Side-chain swaps in a nanobody against a DUF2294 family protein

A glutamate flanked by threonines sits in an acidic helical stretch of the target, a DUF2294 family protein from Thermoleophilia.

Target sequence: MQGADVPLEGPDLTEAISAAMIALYARVYDHDRTSAITYINEDVVVCILKDILTSEETRLVAEGLHGAVIDKRVAFQTETEDEFTAAIERLTQRRVVAFMSANQTSPGIASELFFLEPRDPAEPAVSALVDV

Starting nanobody, the binder: QVQLQESGGGLVQPGGSLRLSCAASGSISSFDSMGWYRQTPGNQRELVATITNSGYPLYADSLKGRFTISRENAENTVYLQMNSLKPEDTAIYYCKYARKLPTGRRQSYWGQGTQVTVSS

The predicted pose of the binder on its target:
Amino acid sequence: MQGADVPLEGPDLTEAISAAMIALYARVYDHDRTSAITYINEDVVVCILKDILTSEETRLVAEGLHGAVIDKRVAFQTETEDEFTAAIERLTQRRVVAFMSANQTSPGIASELFFLEPRDPAEPAVSALVDV
Amino acid sequence: QVQLQESGGGLVQPGGSLRLSCAASGSISSFDSMGWYRQTPGNQRELVATITNSGYPLYADSLKGRFTISRENAENTVYLQMNSLKPEDTAIYYCKYARKLPTGRRQSYWGQGTQVTVSS
Repeated sequence: MQGADVPLEGPDLTEAISAAMIALYARVYDHDRTSAITYINEDVVVCILKDILTSEETRLVAEGLHGAVIDKRVAFQTETEDEFTAAIERLTQRRVVAFMSANQTSPGIASELFFLEPRDPAEPAVSALVDV
Repeated sequence: QVQLQESGGGLVQPGGSLRLSCAASGSISSFDSMGWYRQTPGNQRELVATITNSGYPLYADSLKGRFTISRENAENTVYLQMNSLKPEDTAIYYCKYARKLPTGRRQSYWGQGTQVTVSS
């Protein structure tokens, strides 16, 4: 396990991002069963979160109120955008230039997509893929 | 820079009502959301209510039904109607304004806070 002063890379970085996104989701949505996997390819970070719905949201979906659940998720993601992007900037040591979220209720899946400031081509980073 | 003018706080008896207002001025283009958070000593600020540029309201679950957020589009002003106030609603209430910068980054601004005290 690397210390706080050493930059994370590869699988250590994607695992740290997944853990940070899980922690943010648990705090923001008061739901602790969410899992995540993170992919990084050059200037793009994608975090896929699964099992995102609370018990109440699951009930609303079963009642056909999918739109209300989506609207609430979008509002919370917008409201907490600064926390999500700050976590990515801290862990990657790169500036986030764009952030997008999408939500699906059946199944309960979300994506958090981060576009990073383009890297200097003098020393390109190698992308890493991490299994969940 | 965004300037926020908060008003409407004060002392009220349990069961009473208050209406908070927050007017935004300055560099207020690219509005994304406005709303209210509250804070008690020793605790983090907690969401009370926000409203998006499309008019979607978001409430903390425990406050839904007692508090209503609304927005006056022409004046960049949001209101928080607080009914059936309880001693536990005593807090400093902060206006929050959020905008989307040309870079795509979201930037938030906070008011100075207004005290709400619910006590007999």

All structures and effects described here come from computation, and none is measured. Numbering is sequential along each chain and follows no antibody scheme. Each variant is built on and compared with the baseline, the best design so far.

Variant 1. The binder takes isoleucine in place of Thr52 and lysine in place of Pro57, both in CDR2. Neither old residue has assignable contacts, because the starting design has no reliable pose. Predicted affinity increases greatly, and this becomes the baseline. Ile52 rests on target Ala75 and Thr78, while Lys57 finds no lasting partner. A new hydrophobic anchor is the likely explanation, although the swaps are not separated.

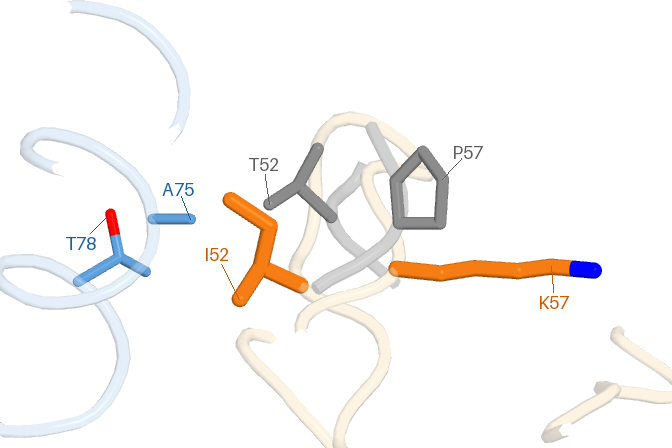
Isoleucine for Thr52 and lysine for Pro57 near target Ala75 and Thr78, with old side chains gray, new ones orange and target residues blue. Dashes in these pictures mark polar contacts in a single prediction; the discussion ignores those that don't recur across predictions.

Variant 2. In CDR2, alanine stands in place of Ile52, which touches target Ala75 and Thr78, and isoleucine in place of Leu58, which touches target Lys72, Ala75 and Phe76. The pair is predicted to impair binding severely. No reliable pose remains, perhaps because one helix contact shrinks while another changes shape.

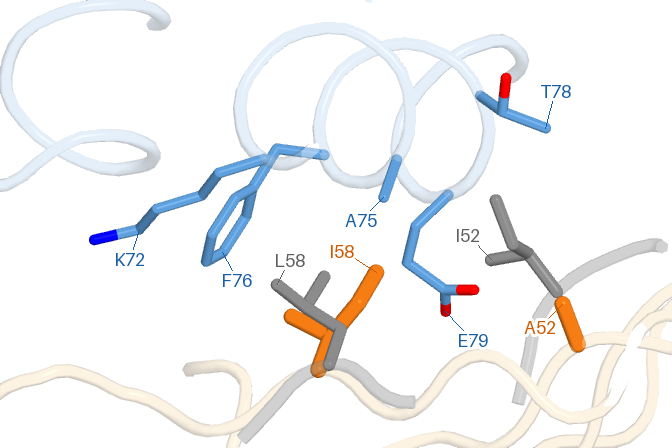
Alanine for Ile52 and isoleucine for Leu58, with target Lys72, Ala75, Phe76 and Thr78.

Variant 3. The swaps are leucine in place of CDR1 Asp32, which lies near the like-charged target Glu81, and phenylalanine in place of CDR2 Tyr56, which lies against target Asp71, Lys72 and Ala75. Predicted affinity decreases. Phe56 keeps those neighbors and Leu32 grazes target Thr78, but binder Lys100 loses its salt bridge to target Glu81, which may outweigh any relief of repulsion.

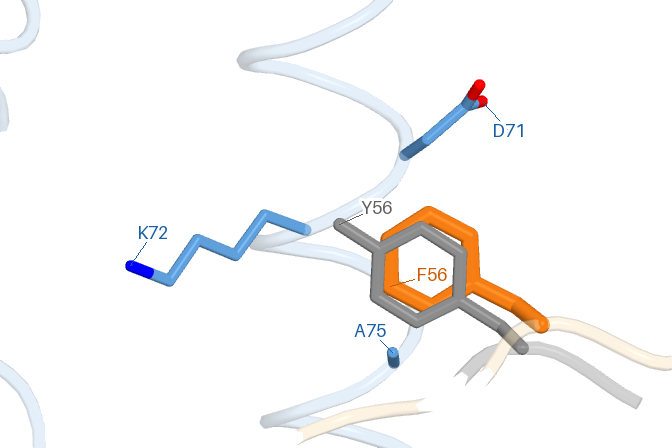
Phenylalanine for Tyr56, with target Asp71, Lys72 and Ala75.

Variant 4. This binder has histidine in place of Ile52, the contact for target Ala75 and Thr78, and aspartate in place of CDR3 Arg105, which pairs with target Glu89. A large decrease in predicted affinity follows. The pose shifts, His52 additionally reaches target Glu79, and binder Thr50 loses its hydrogen bond to that glutamate. Asp105 has no stable partner and plausibly suits this acidic surface poorly.

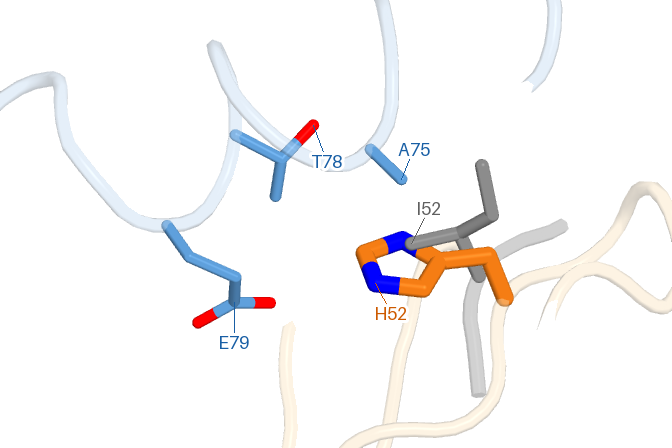
Histidine for Ile52 near target Ala75, Thr78 and Glu79, with the old binder overlaid on the new pose.

Variant 5. Alanine goes in place of CDR1 Gly35 and phenylalanine in place of CDR3 Ala98, neither of which has a persistent target contact. Together they are predicted to improve binding, and both enter the baseline. In a shifted pose, Phe98 lies against target Glu81 and Asp82, and Ala35 brushes target Glu79. Binder Ser33 and Leu47 now meet Glu79, and binder Lys96 forms a salt bridge with Asp82. Closer packing probably compensates for the lost bridge between binder Arg105 and target Glu89.

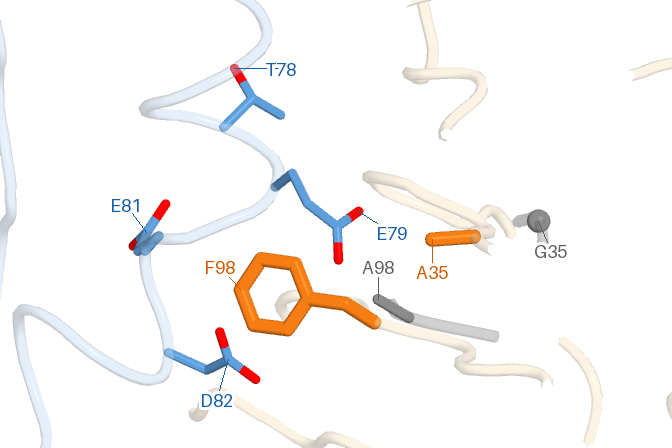
Alanine for Gly35 and phenylalanine for Ala98, with target Thr78, Glu79, Glu81 and Asp82.

Variant 6. The binder carries alanine in place of Asp32, which only skims target Thr78, and valine in place of CDR3 Arg106, which forms salt bridges with target Glu81 and Glu89 and hydrogen bonds with Thr85 and the Val96 backbone. Predicted affinity decreases sharply, and no dependable pose is found. Valine can supply none of these polar links, making it the likelier cause.

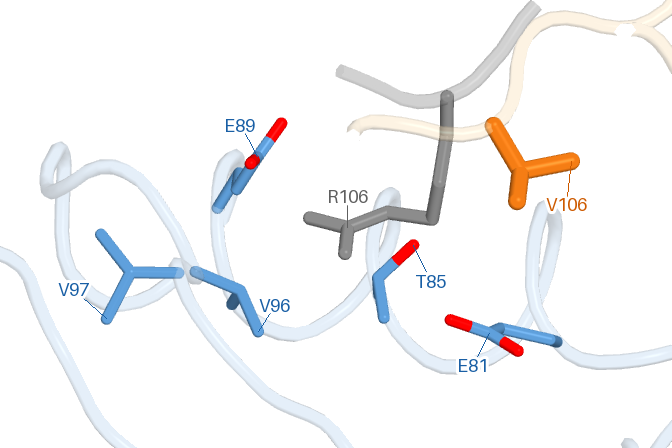
Valine for Arg106, overlaid on the earlier pose with target Glu81, Thr85, Glu89 and Val96.

Variant 7. The only swap is phenylalanine in place of Leu58, which contacts target Lys72, Ala75 and Phe76. It is predicted to improve binding and joins the baseline. The ring keeps Ala75 and Phe76 and extends to target Val28 and Tyr29, while binder Leu47 gains contact with Phe76. Fuller coverage of this hydrophobic patch seems to outweigh lost contacts with target Lys72, including a salt bridge from binder Asp61.

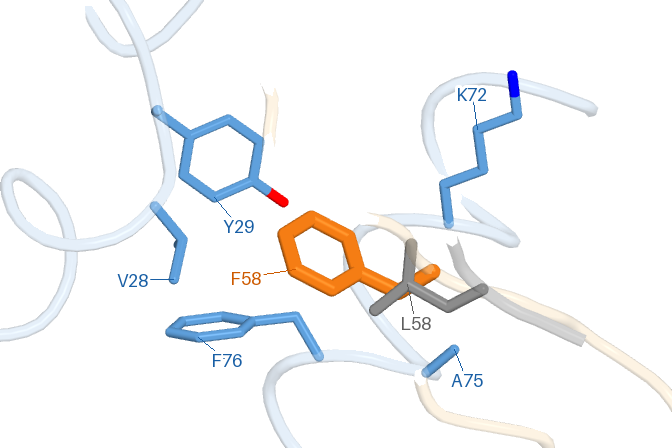
Phenylalanine for Leu58, with target Val28, Tyr29, Lys72, Ala75 and Phe76.

Variant 8. Valine is put in place of Ala35, now seated against target Glu79, and methionine in place of Arg106, the partner of target Glu81 and Glu89. Predicted affinity decreases greatly. The nanobody docks differently, with Val35 on target Ala23 and Met106 on target Arg33, Thr34 and Ser35. Lost charge, crowding at Glu79, or both could be responsible.

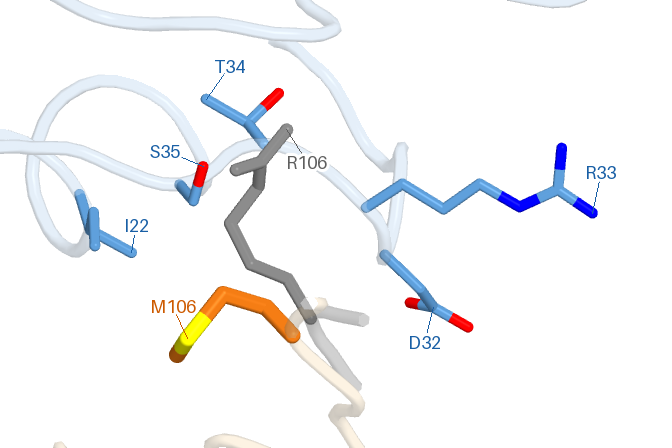
Methionine for Arg106 near target Arg33, Thr34 and Ser35, with the old binder overlaid on the new pose.

Variant 9. Leucine returns in place of Phe58, which spans the target's hydrophobic patch, with lysine in place of Phe98, which rests on target Glu81. The combination is predicted to impair binding strongly. The pose shifts, Leu58 misses target Val28 and Tyr29, and Lys98 hydrogen-bonds to the backbone of target Thr78 without forming a salt bridge. Added positive charge apparently cannot make up for the two rings.

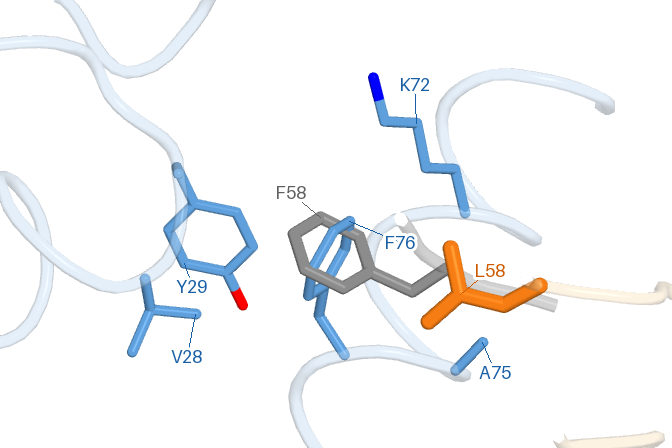
Leucine for Phe58, with target Val28, Tyr29, Ala75 and Phe76.

Variant 10. Glycine alone is tried in place of Ile52, which covers target Ala75 and Thr78. Predicted affinity decreases steeply, leaving no credible pose. This isolates the position and suggests that its hydrophobic bulk anchors CDR2, although glycine may also loosen the loop.

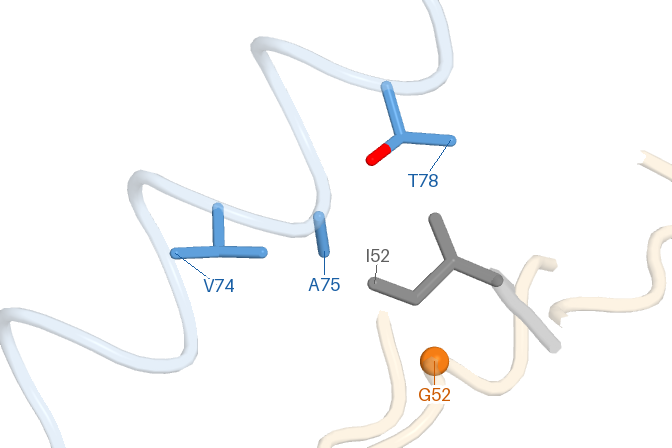
Glycine for Ile52, with target Val74, Ala75 and Thr78.

Variant 11. Threonine appears in place of Phe58, whose ring touches target Val28, Tyr29, Ala75 and Phe76. This swap is predicted to impair binding greatly. Thr58 reaches target Lys72, Ala75 and Phe76, but neither it nor binder Leu47 touches target Val28. It is probably too small and polar to span the patch.

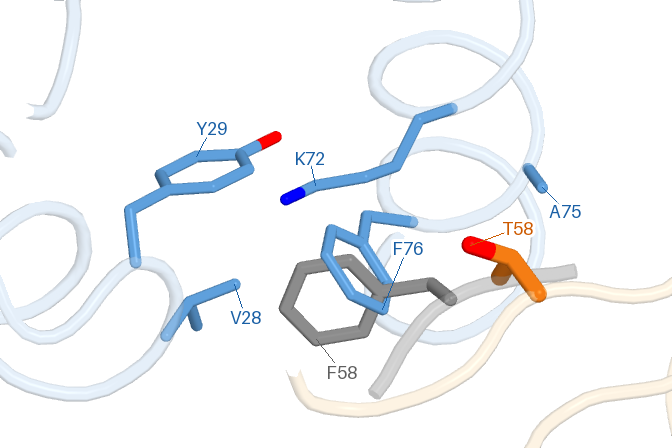
Threonine for Phe58, with target Val28, Tyr29, Lys72, Ala75 and Phe76.

Variant 12. The binder has alanine in place of CDR2 Thr50, which touches target Ala75 and hydrogen-bonds to Glu79, and arginine in place of CDR3 Lys96, which forms salt bridges with target Glu79 and Asp82. Predicted affinity decreases heavily, and the pose becomes uncertain. Charge is conserved, so the missing hydroxyl or arginine's bulkier tip may disrupt the bonds around Glu79.

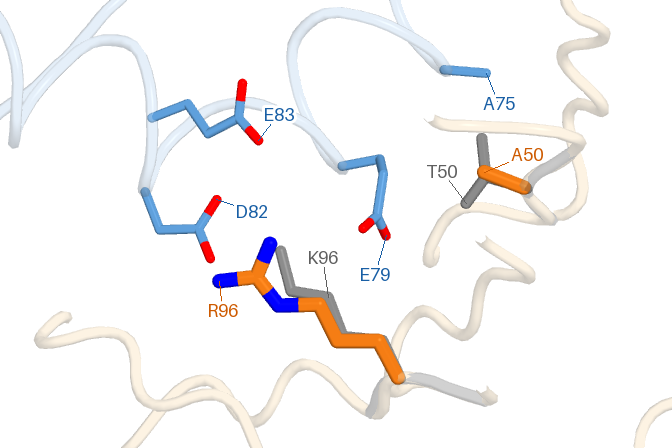
Alanine for Thr50 and arginine for Lys96, overlaid on the earlier pose with target Ala75, Glu79 and Asp82.

Variant 13. Phenylalanine is tested alone in place of Tyr56, which now hydrogen-bonds to target Asp71. Predicted affinity is essentially unchanged, and the baseline keeps tyrosine. Phe56 lies against target Asp71 and Val74, so the hydroxyl appears dispensable. This hints that the Asp32 swap drove the decrease in variant 3, albeit on an earlier baseline.

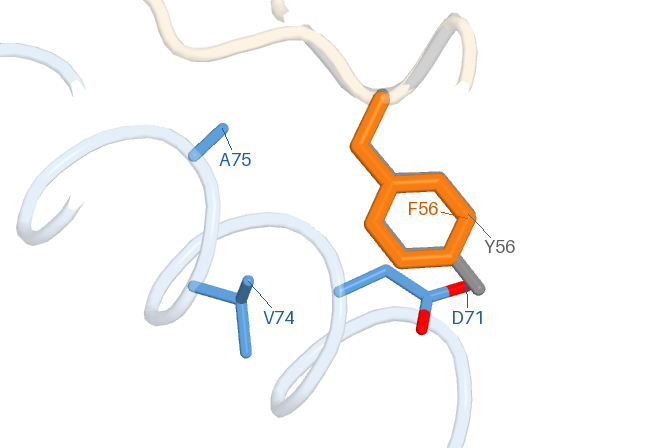
Phenylalanine for Tyr56, with target Asp71, Val74 and Ala75.

Variant 14. Alanine in place of CDR1 Ser33, a hydrogen-bond partner of target Glu79, accompanies leucine in place of Phe58 on the hydrophobic patch. The two are predicted to impair binding greatly. The pose shifts, Ala33 only brushes target Thr78 and Glu79, and Leu58 retains just target Ala75 and Phe76. Binder Ala35 and Leu47 also lose contacts, suggesting that both regions loosen.

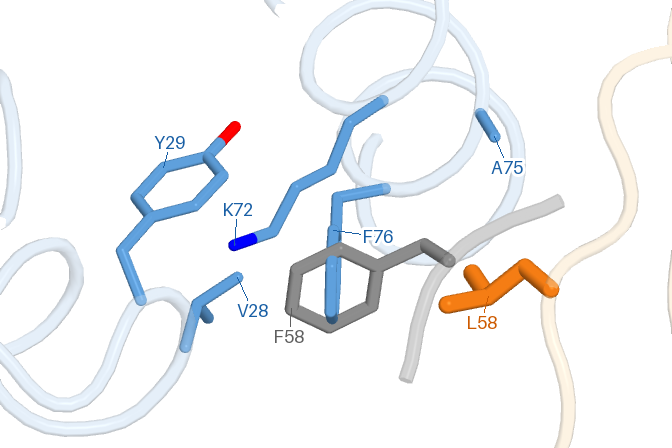
Leucine for Phe58, with target Val28, Tyr29, Lys72, Ala75 and Phe76.

Variant 15. This variant has leucine in place of Thr50, another partner of target Glu79, and isoleucine in place of Phe58, the ring beside target Phe76. There is a large decrease in predicted affinity. The binder adopts a different pose, with Leu50 on target Ala23 and Ile58 on target Leu91. Without the hydroxyl and the ring, the former site presumably fits poorly.

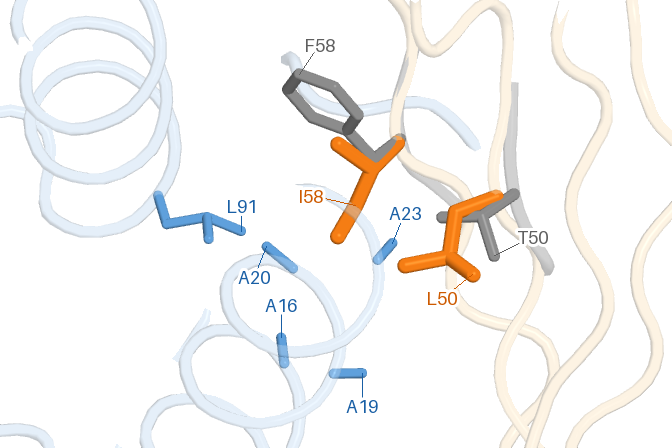
Leucine for Thr50 and isoleucine for Phe58 near target Ala23 and Leu91, with the old binder overlaid on the new pose.

Variant 16. Proline is set in place of Asp32, at the edge of target Thr78, and phenylalanine in place of Tyr56, which bonds to target Asp71. Predicted affinity decreases drastically, with no trustworthy pose. Because Phe56 alone is tolerated, proline is the probable cause. Asp32's slight contact does not explain this, but proline could distort CDR1.

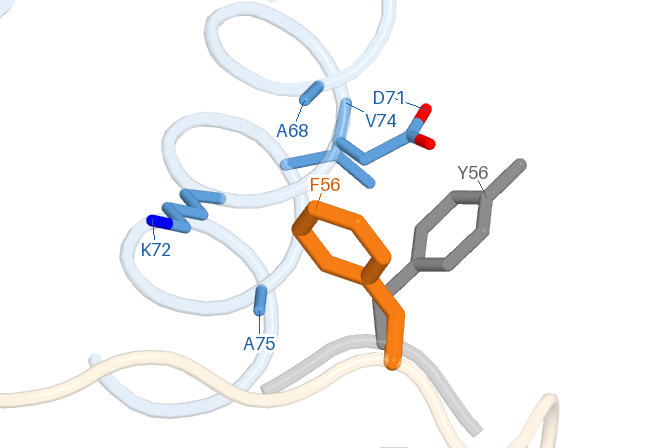
Phenylalanine for Tyr56, overlaid on the earlier pose with target Asp71, Val74 and Ala75.

Variant 17. The binder receives arginine in place of Ser33, which bonds to target Glu79, and tyrosine in place of Phe58, which covers target Val28, Tyr29, Ala75 and Phe76. These swaps are predicted to impair binding severely, and no reliable pose emerges. Arginine may be too long for serine's space, or the added hydroxyl may not fit the patch.

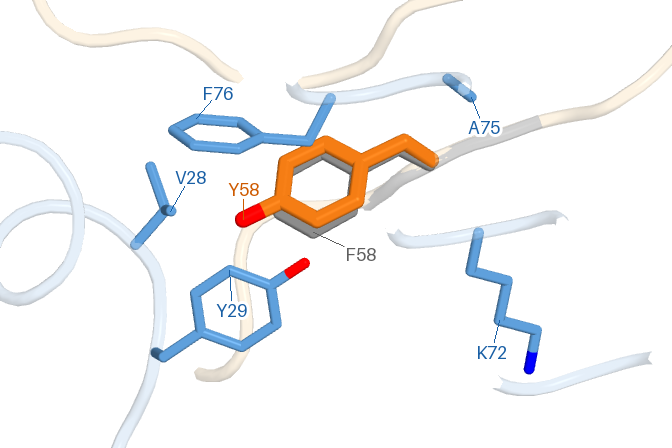
Tyrosine for Phe58, overlaid on the earlier pose with target Val28, Tyr29, Ala75 and Phe76.

The best design is variant 7, carrying Ala35, Ile52, Lys57, Phe58 and Phe98. Its interface is confidently modelled, and its predicted affinity is far above that of the start.

Final sequence: QVQLQESGGGLVQPGGSLRLSCAASGSISSFDSMAWYRQTPGNQRELVATIINSGYKFYADSLKGRFTISRENAENTVYLQMNSLKPEDTAIYYCKYFRKLPTGRRQSYWGQGTQVTVSS

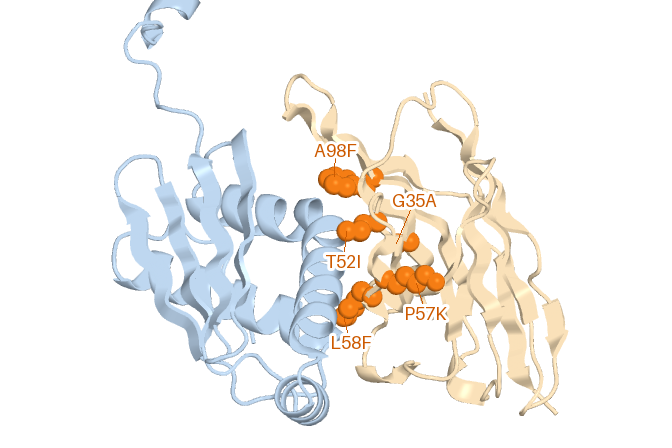
The final complex, with the target pale blue, the binder pale orange and side chains that differ from the start as orange spheres.

Against this target, the predictions favor polar groups around Glu79, supplied by binder Ser33, framework Tyr37, Thr50 and Lys96, with a small alanine at binder position 35. Beside these they favor hydrophobic packing, with binder Ile52 on target Ala75 and Thr78, and binder Phe58, supported by Leu47, on the patch formed by target Val28, Tyr29, Ala75 and Phe76. In CDR3, Lys96, Lys100 and Arg106 supply positive charge for target Asp82, Glu81 and Glu89, while Phe98 rests on Glu81. Binder position 56 accepts either tyrosine or phenylalanine.

Single swaps argue most directly against removing the side chain at binder position 52 or shrinking the one at 58. Paired swaps, whose effects are harder to assign, also warn against proline at 32, losing the hydroxyl at 33 or 50, and replacing Arg106 with an uncharged residue.